Amino acid swaps in a minibinder against a Rieske domain-containing protein

Target, a Rieske domain-containing protein: MAESGFEKVAETSELSPGEMKSVQLSQEELCLANVDGNFYAIENSCSHMGGPLASGELDGEQVECPLHGAIFNVVTGEVQNPPARDGVQAREVRISGNDILVGPPKP

Starting minibinder: GPNSYAYYIAFMIQVYEVLKGKPVDYKELKENAKVFIEYLEKGELDDKEDLEILKEHLKKLEKRLKGKNTIMVNFIKEIIAEIKAQLKKLQ

Predicted structure:
Amino acid sequence: MAESGFEKVAETSELSPGEMKSVQLSQEELCLANVDGNFYAIENSCSHMGGPLASGELDGEQVECPLHGAIFNVVTGEVQNPPARDGVQAREVRISGNDILVGPPKP
Amino acid sequence: GPNSYAYYIAFMIQVYEVLKGKPVDYKELKENAKVFIEYLEKGELDDKEDLEILKEHLKKLEKRLKGKNTIMVNFIKEIIAEIKAQLKKLQ
């Protein structure tokens, strides 16, 4: 059953630990990451120059943008190093059975 | 402009696929790199800060590729060297 304000974007079987993929939430493209069995979602567009974060590299909680190597925390969306100067929006994620649901922006 | 970076974005996505051990289309890789290099030759990327950021990123990627010797990795190393040579001309 879908939770209020949450939409299914993928199933847990689609994404192994250490993997990322691009998913669509209505009008947004998100980077969905599996960090040691926990799922997180941030905007897919790097704040530096729009590079696709899901196409980069995940190391622990850190995602590296492929364009110029900017790093973000996938749990919080916070910028971790240059050349990015601003974070990206993180969203709430919940698991329902095998469904990965994404909800509102995290505060 | 945005079109000049589109080919760099496409090239870098393919480089990261190779780093993850995934197959890439060699012809697309070559064409994306060729078009981006042509844009550099024409001065289409002229923001000095962006050029320096690009140089630093490429140095890091070369370091990661050191000691890896597949045909595709060697081809990527050659492309990176050519991009760096073009960037040096812009200084």
């Amino acid at each position: 059953m879908a939770e209020s304000g949450f939409e299914k974007v993928a199933e847990t079987s689609e994404l192994s630990p250490g993997e990322m993929k691009s998913v669509q939430l209505s009008q947004e493209e998100l980077c969905l990451a599996n960090v040691d069995g926990n799922f997180y979602a941030i905007e897919n567009s790097c704040s530096h120059m729009g590079g696709p974060l899901a196409s980069g590299e995940l190391d622990g909680e850190q995602v590296e943008c492929p364009l110029h190597g900017a790093i973000f925390n996938v749990v919080t969306g916070e910028v971790q190093n240059p050349p990015a100067r601003d974070g990206v929006q993180a969203r709430e994620v919940r698991i329902s059975g095998n469904d990965i649901l994404v909800g509102p922006p995290k505060p | 402009g945005p079109n000049s970076y589109a080919y760099y974005i496409a090239f870098m996505i393919q480089v990261y696929e190779v780093l993850k051990g995934k197959p890439v289309d060699y012809k697309e890789l070559k064409e994306n790199a060729k078009v981006f290099i042509e844009y550099l030759e024409k001065g289409e990327l002229d923001d000095k800060e962006d050029l320096e950021i690009l140089k630093e990123h490429l140095k890091k990627l070369e370091k990661r590729l050191k000691g890896k010797n597949t045909i595709m990795v060697n081809f990527i190393k050659e492309i990176i060297a050519e991009i760096k040579a073009q960037l040096k001309k812009l200084q």

All structures and binding effects described here were predicted by computation, and none was measured.

1. With I13L, the modelled interface deteriorated sharply from that of the starting design, the first incumbent. I13, in binder helix 1, had rested against target P52 and S55, whereas the variant could not be placed reliably on the target. Leucine is equally hydrophobic but branches farther from the backbone, so shape probably mattered here.

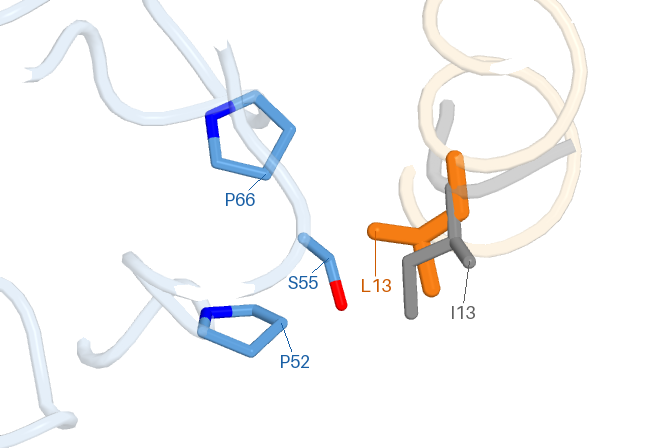
The I13L swap near target P52, S55 and P66, with the old side chain gray, the new one orange and target residues blue. Here and below, any dashes link polar atoms that lie close in one sampled model; the text follows the consensus of the predictions, so the two can differ.

2. R64Y was expected to be a much weaker binder. R64, in binder helix 3, had formed salt bridges with target E57 and E64. Neutral tyrosine cannot offer these glutamates a positive charge, which may explain why no dependable binding mode emerged.

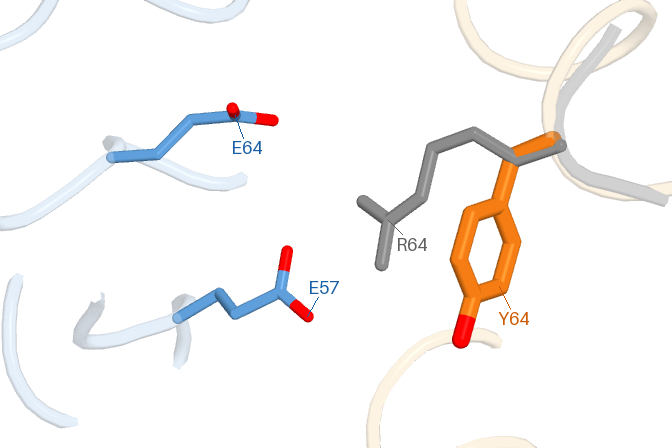
R64Y near target E57 and E64, with the variant laid onto the earlier design's pose.

3. H57V was strongly disfavored by the calculation. H57, also in binder helix 3, had hydrogen-bonded to the backbone of target P66 and leaned against target H68. Valine has neither a polar group nor a ring to do these jobs, and the variant's placement was uncertain.

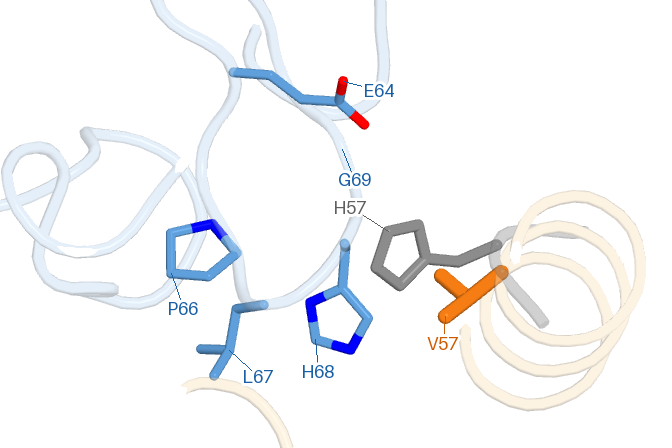
H57V beside target E64 and P66 through G69.

4. Swapping in alanine with D50A made the modelled interface deteriorate. D50, in binder helix 3, had only grazed target M49, yet the variant had no trustworthy pose. So faint a contact does not explain the result.

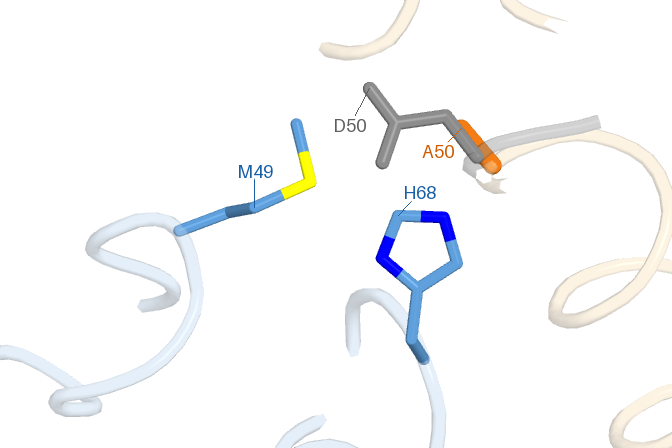
D50A near target M49 and H68.

5. The calculation disfavored Y8W. Y8, in binder helix 1, had lain against target L67, and with tryptophan the complex could not be modelled with confidence. The larger double ring may have been too bulky beside this target loop.

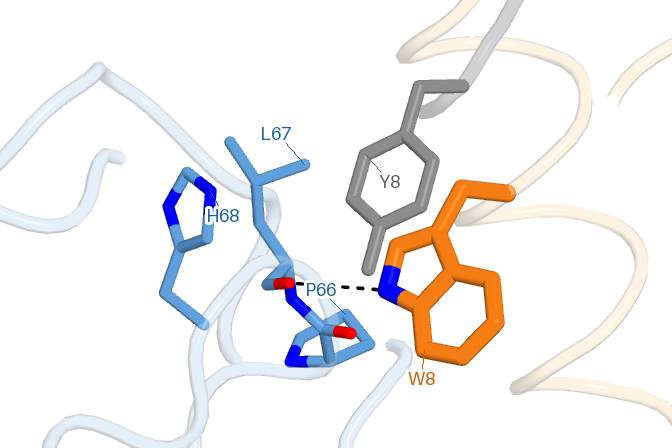
Y8W beside target P66, L67 and H68.

6. Q14N left predicted binding essentially unchanged, and the incumbent stayed. Although position 14 lies in binder helix 1, neither glutamine nor the shorter asparagine made lasting contact with the target, so the length of the amide side chain seemed to matter little.

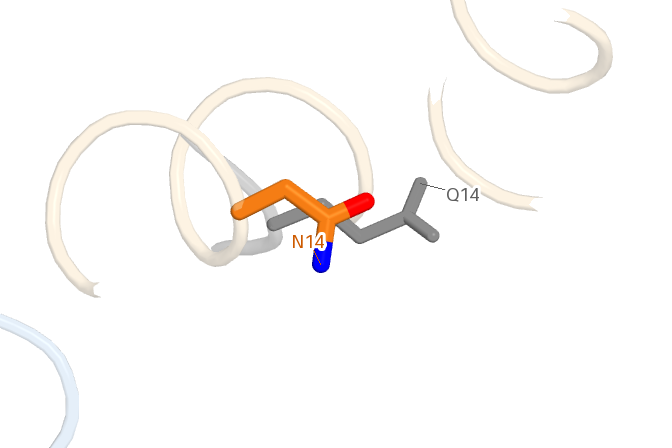
Q14N, with no target residue close enough to be drawn.

7. H57S was expected to bind far more weakly, and its position on the target was unresolved. Serine can form hydrogen bonds, but it was probably too short to reach the target P66 backbone as the binder's histidine had, and it offered little surface to target H68.

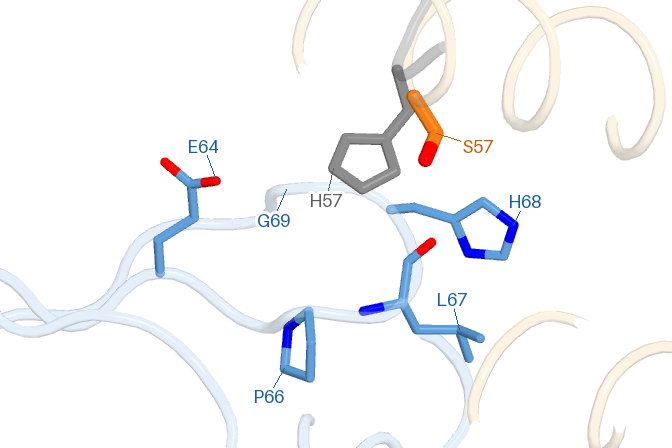
H57S near target E64 and P66 through G69, with the variant laid onto the earlier design's pose.

8. The modelled interface deteriorated greatly with M12L. M12, in binder helix 1, had nestled against target P66, while the leucine variant found no convincing pose. Methionine's slender, flexible chain may fit against the proline ring in a way that a shorter, forked chain cannot.

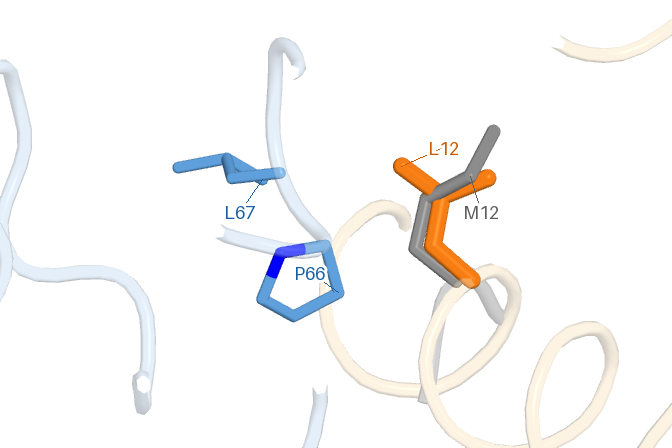
M12L near target P66 and L67, with the variant laid onto the earlier design's pose.

9. H57Q was heavily disfavored by the calculation and gave no reliable complex. Glutamine has roughly histidine's reach and can donate a hydrogen bond. The result suggested that the binder also needed the flat, rigid ring to meet the target P66 backbone while lying against target H68.

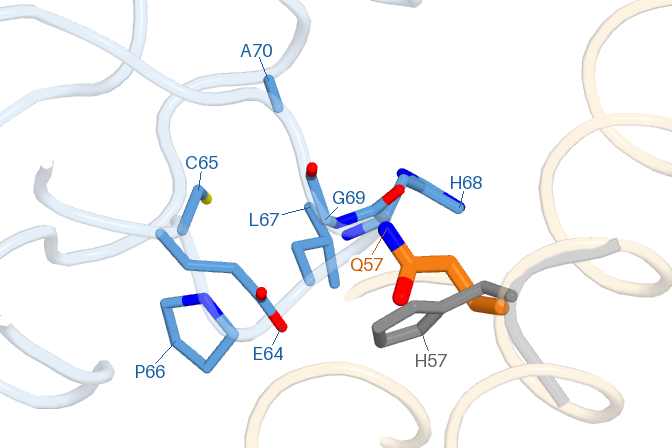
H57Q beside target E64 through A70, with the variant laid onto the earlier design's pose.

10. T70K was expected to be a stronger binder and became the incumbent. Position 70, in binder helix 4, had no persistent target contact as either threonine or lysine, and binder I13 actually lost its contact with target P52. The contacts therefore did not account for the gain.

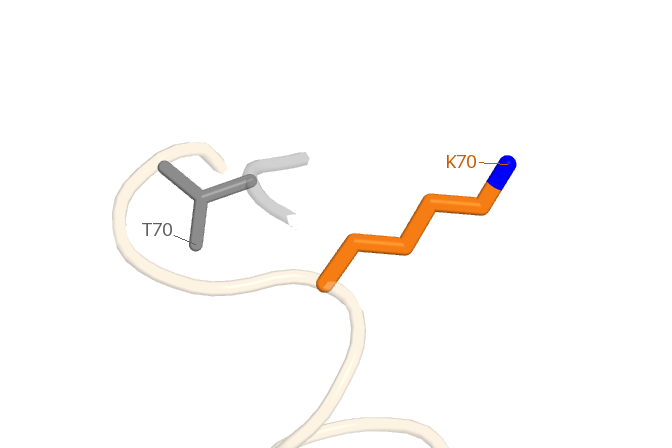
T70K, with the earlier binder laid onto the variant's pose and no target residue close enough to be drawn.

11. With Y5F, the modelled interface deteriorated severely, leaving the pose in doubt. In the incumbent, Y5 of binder helix 1 only brushed target M49, L67 and H68. The swap removed just the hydroxyl, which hinted at a polar role that those light contacts did not reveal.

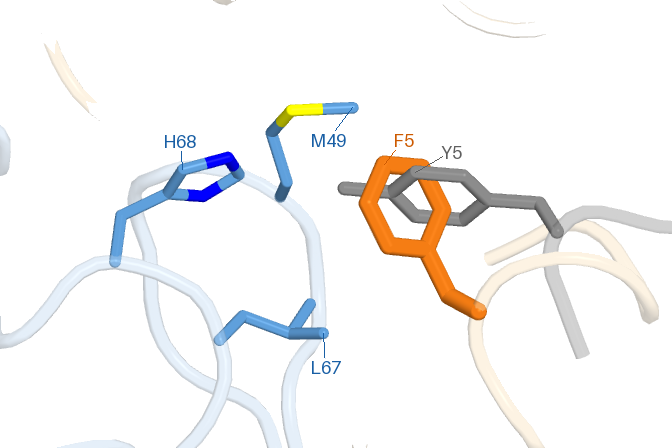
Y5F near target M49, L67 and H68.

12. The calculation strongly disfavored H57N, which could not be placed with confidence. In the incumbent, binder H57 hydrogen-bonded to the backbones of target P66 and G69 and sat against target H68 and G69. Asparagine mimics part of histidine's polar pattern, but like valine, serine and glutamine it lacks the ring, again suggesting that shape and hydrogen bonding were needed together.

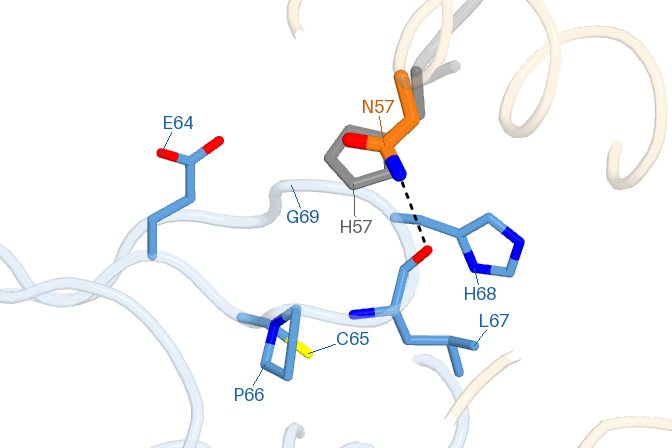
H57N beside target E64 through G69.

13. Y16W was expected to be a far weaker binder. Y16, in binder helix 1, had spread across target G56, E57, E64 and P66 and hydrogen-bonded to that E64. No credible pose was found with tryptophan, which is wider and probably could not put its ring NH where the tyrosine hydroxyl had been.

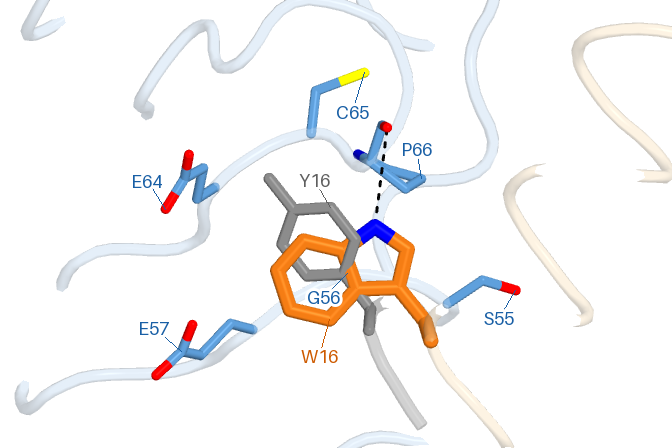
Y16W beside target S55 through E57 and E64 through P66.

14. Y8F greatly improved the modelled interface and became the incumbent, with T70K retained. Binder Y8 had touched target L67 and hydrogen-bonded to its backbone; F8 gave up that bond but lay against both L67 and target H68. Elsewhere, binder Y5 gained a hydrogen bond to the target M49 backbone, and binder I13 regained target P52. Removing the hydroxyl may have let the ring, and helix 1 with it, settle more snugly.

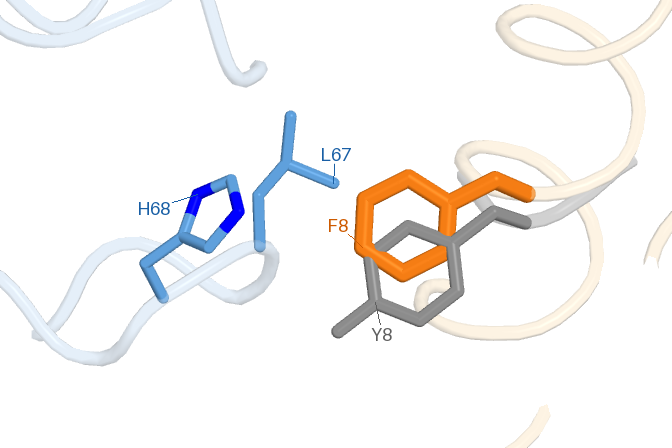
Y8F beside target L67 and H68.

15. L54Y was disfavored by the calculation. At this position in binder helix 3, both leucine and tyrosine contacted target H68. However, binder M12 lost its contact with target P66, and binder R64 lost its salt bridge to target E64. The larger ring may have nudged the binder out of register while gaining no new partner.

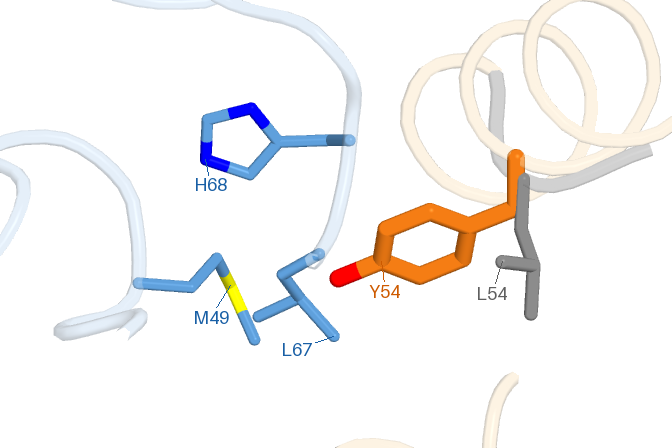
L54Y near target M49, L67 and H68.

16. F8W was expected to be a much weaker binder than the incumbent. Binder F8 had fitted against target L67 and H68, but tryptophan again left the binding mode uncertain. Taken with the earlier swaps here, this suggested room for a single aromatic ring and little more.

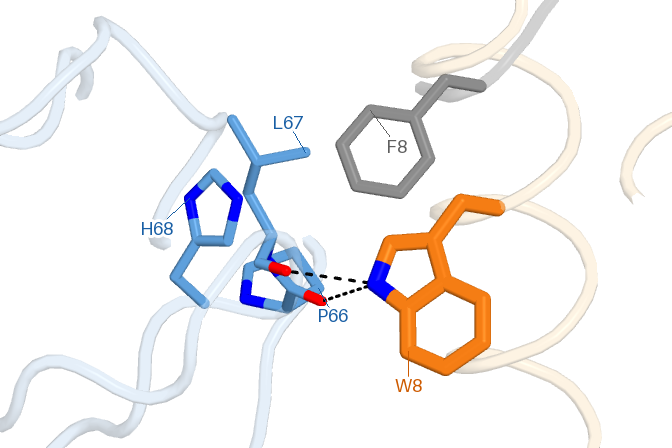
F8W beside target P66, L67 and H68.

17. R64Y, now tried on the incumbent carrying F8 and K70, again made the modelled interface deteriorate sharply. The swap removed the binder arginine that had paired with target E57 and E64, and no reliable pose remained. The gains elsewhere apparently could not make up for the missing charge.

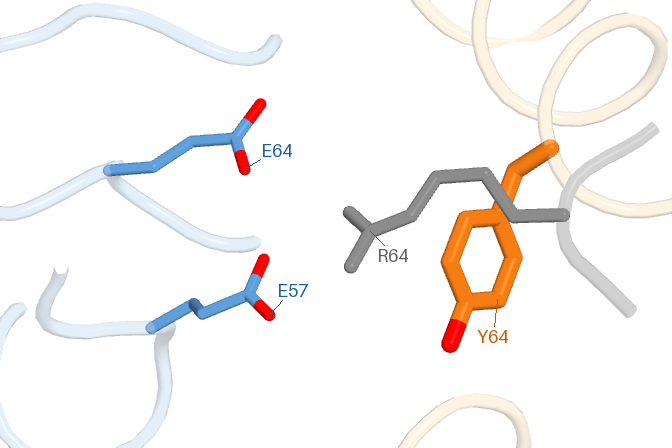
R64Y near target E57 and E64, with the variant laid onto the earlier design's pose.

18. The calculation favored K55S, which joined Y8F and T70K in the incumbent. Neither lysine nor serine at this position in binder helix 3 engaged the target steadily, so the contacts left the gain unexplained. Binder R64 even lost its salt bridge to target E64 while keeping the one to target E57, suggesting that it did not need both.

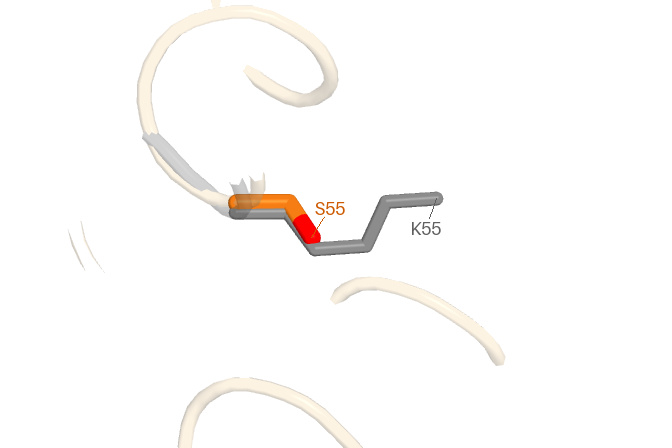
K55S, with no target residue close enough to be drawn.

19. Y5L was expected to be a far weaker binder, and the incumbent stood. Binder Y5 had hydrogen-bonded to the target M49 backbone and rested against M49 and target L67; leucine merely skimmed M49. A new hydrogen bond from binder D50 to target H48 did not compensate. Since phenylalanine had also fared poorly, the position probably needed tyrosine's hydroxyl at the end of its long ring.

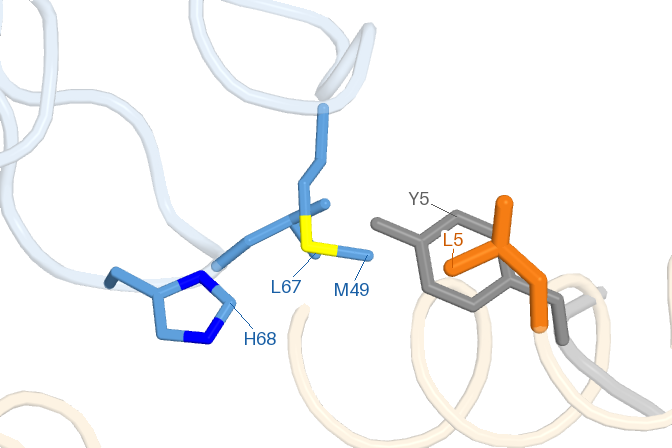
Y5L near target M49, L67 and H68.

The best design overall carried Y8F, K55S and T70K. It had a confidently modelled interface and was expected to be a much stronger binder than the starting design.

Final minibinder: GPNSYAYFIAFMIQVYEVLKGKPVDYKELKENAKVFIEYLEKGELDDKEDLEILSEHLKKLEKRLKGKNKIMVNFIKEIIAEIKAQLKKLQ

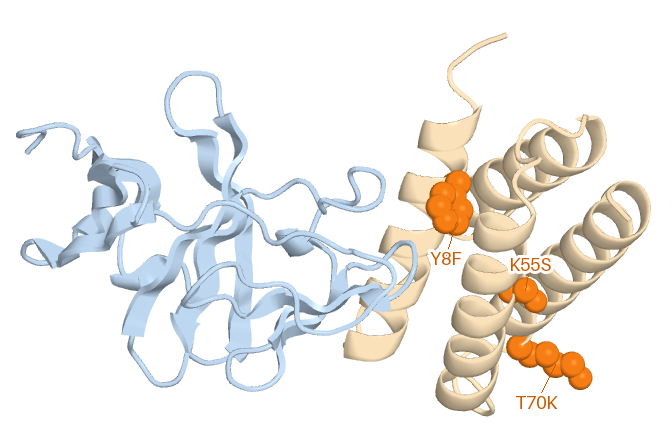
The whole final complex, with the target pale blue, the binder pale orange and the side chains that differ from the start shown as orange spheres.

Against this target, the predictions favored a closely fitted surface of binder helices 1 and 3 around the target loop of P66, L67 and H68. In helix 1, they favored phenylalanine at position 8 against target L67 and H68, methionine at 12 against target P66 and L67, and isoleucine at 13 against target P52 and S55. Tyrosines suited both flanks, with binder Y5 hydrogen-bonding to the target M49 backbone and binder Y16 to target E64. Binder I9, against target P52 and L67, and binder K20, bonded to the target G56 backbone, also contributed contacts but were never varied.

In helix 3, the predictions favored histidine at position 57, which joined a hydrogen bond to the target P66 backbone with ring contact to target H68 and G69. They also favored a positive arginine at binder position 64 facing target E57, leucine at 54 against target H68, and aspartate over alanine at 50. Binder I53, which was not varied, covered target H68 and P83. Away from the interface, serine at binder position 55 and lysine at 70 were favored for reasons the contacts did not show.

The predictions argued against extra bulk at binder positions 8, 16 and 54, leucine at 12 or 13, loss of the hydroxyl at 5, loss of the charge at 64, and every tested replacement for the histidine at 57. The interface they favored relied on precise shape and well-placed polar groups, and even chemically conservative swaps changed it greatly.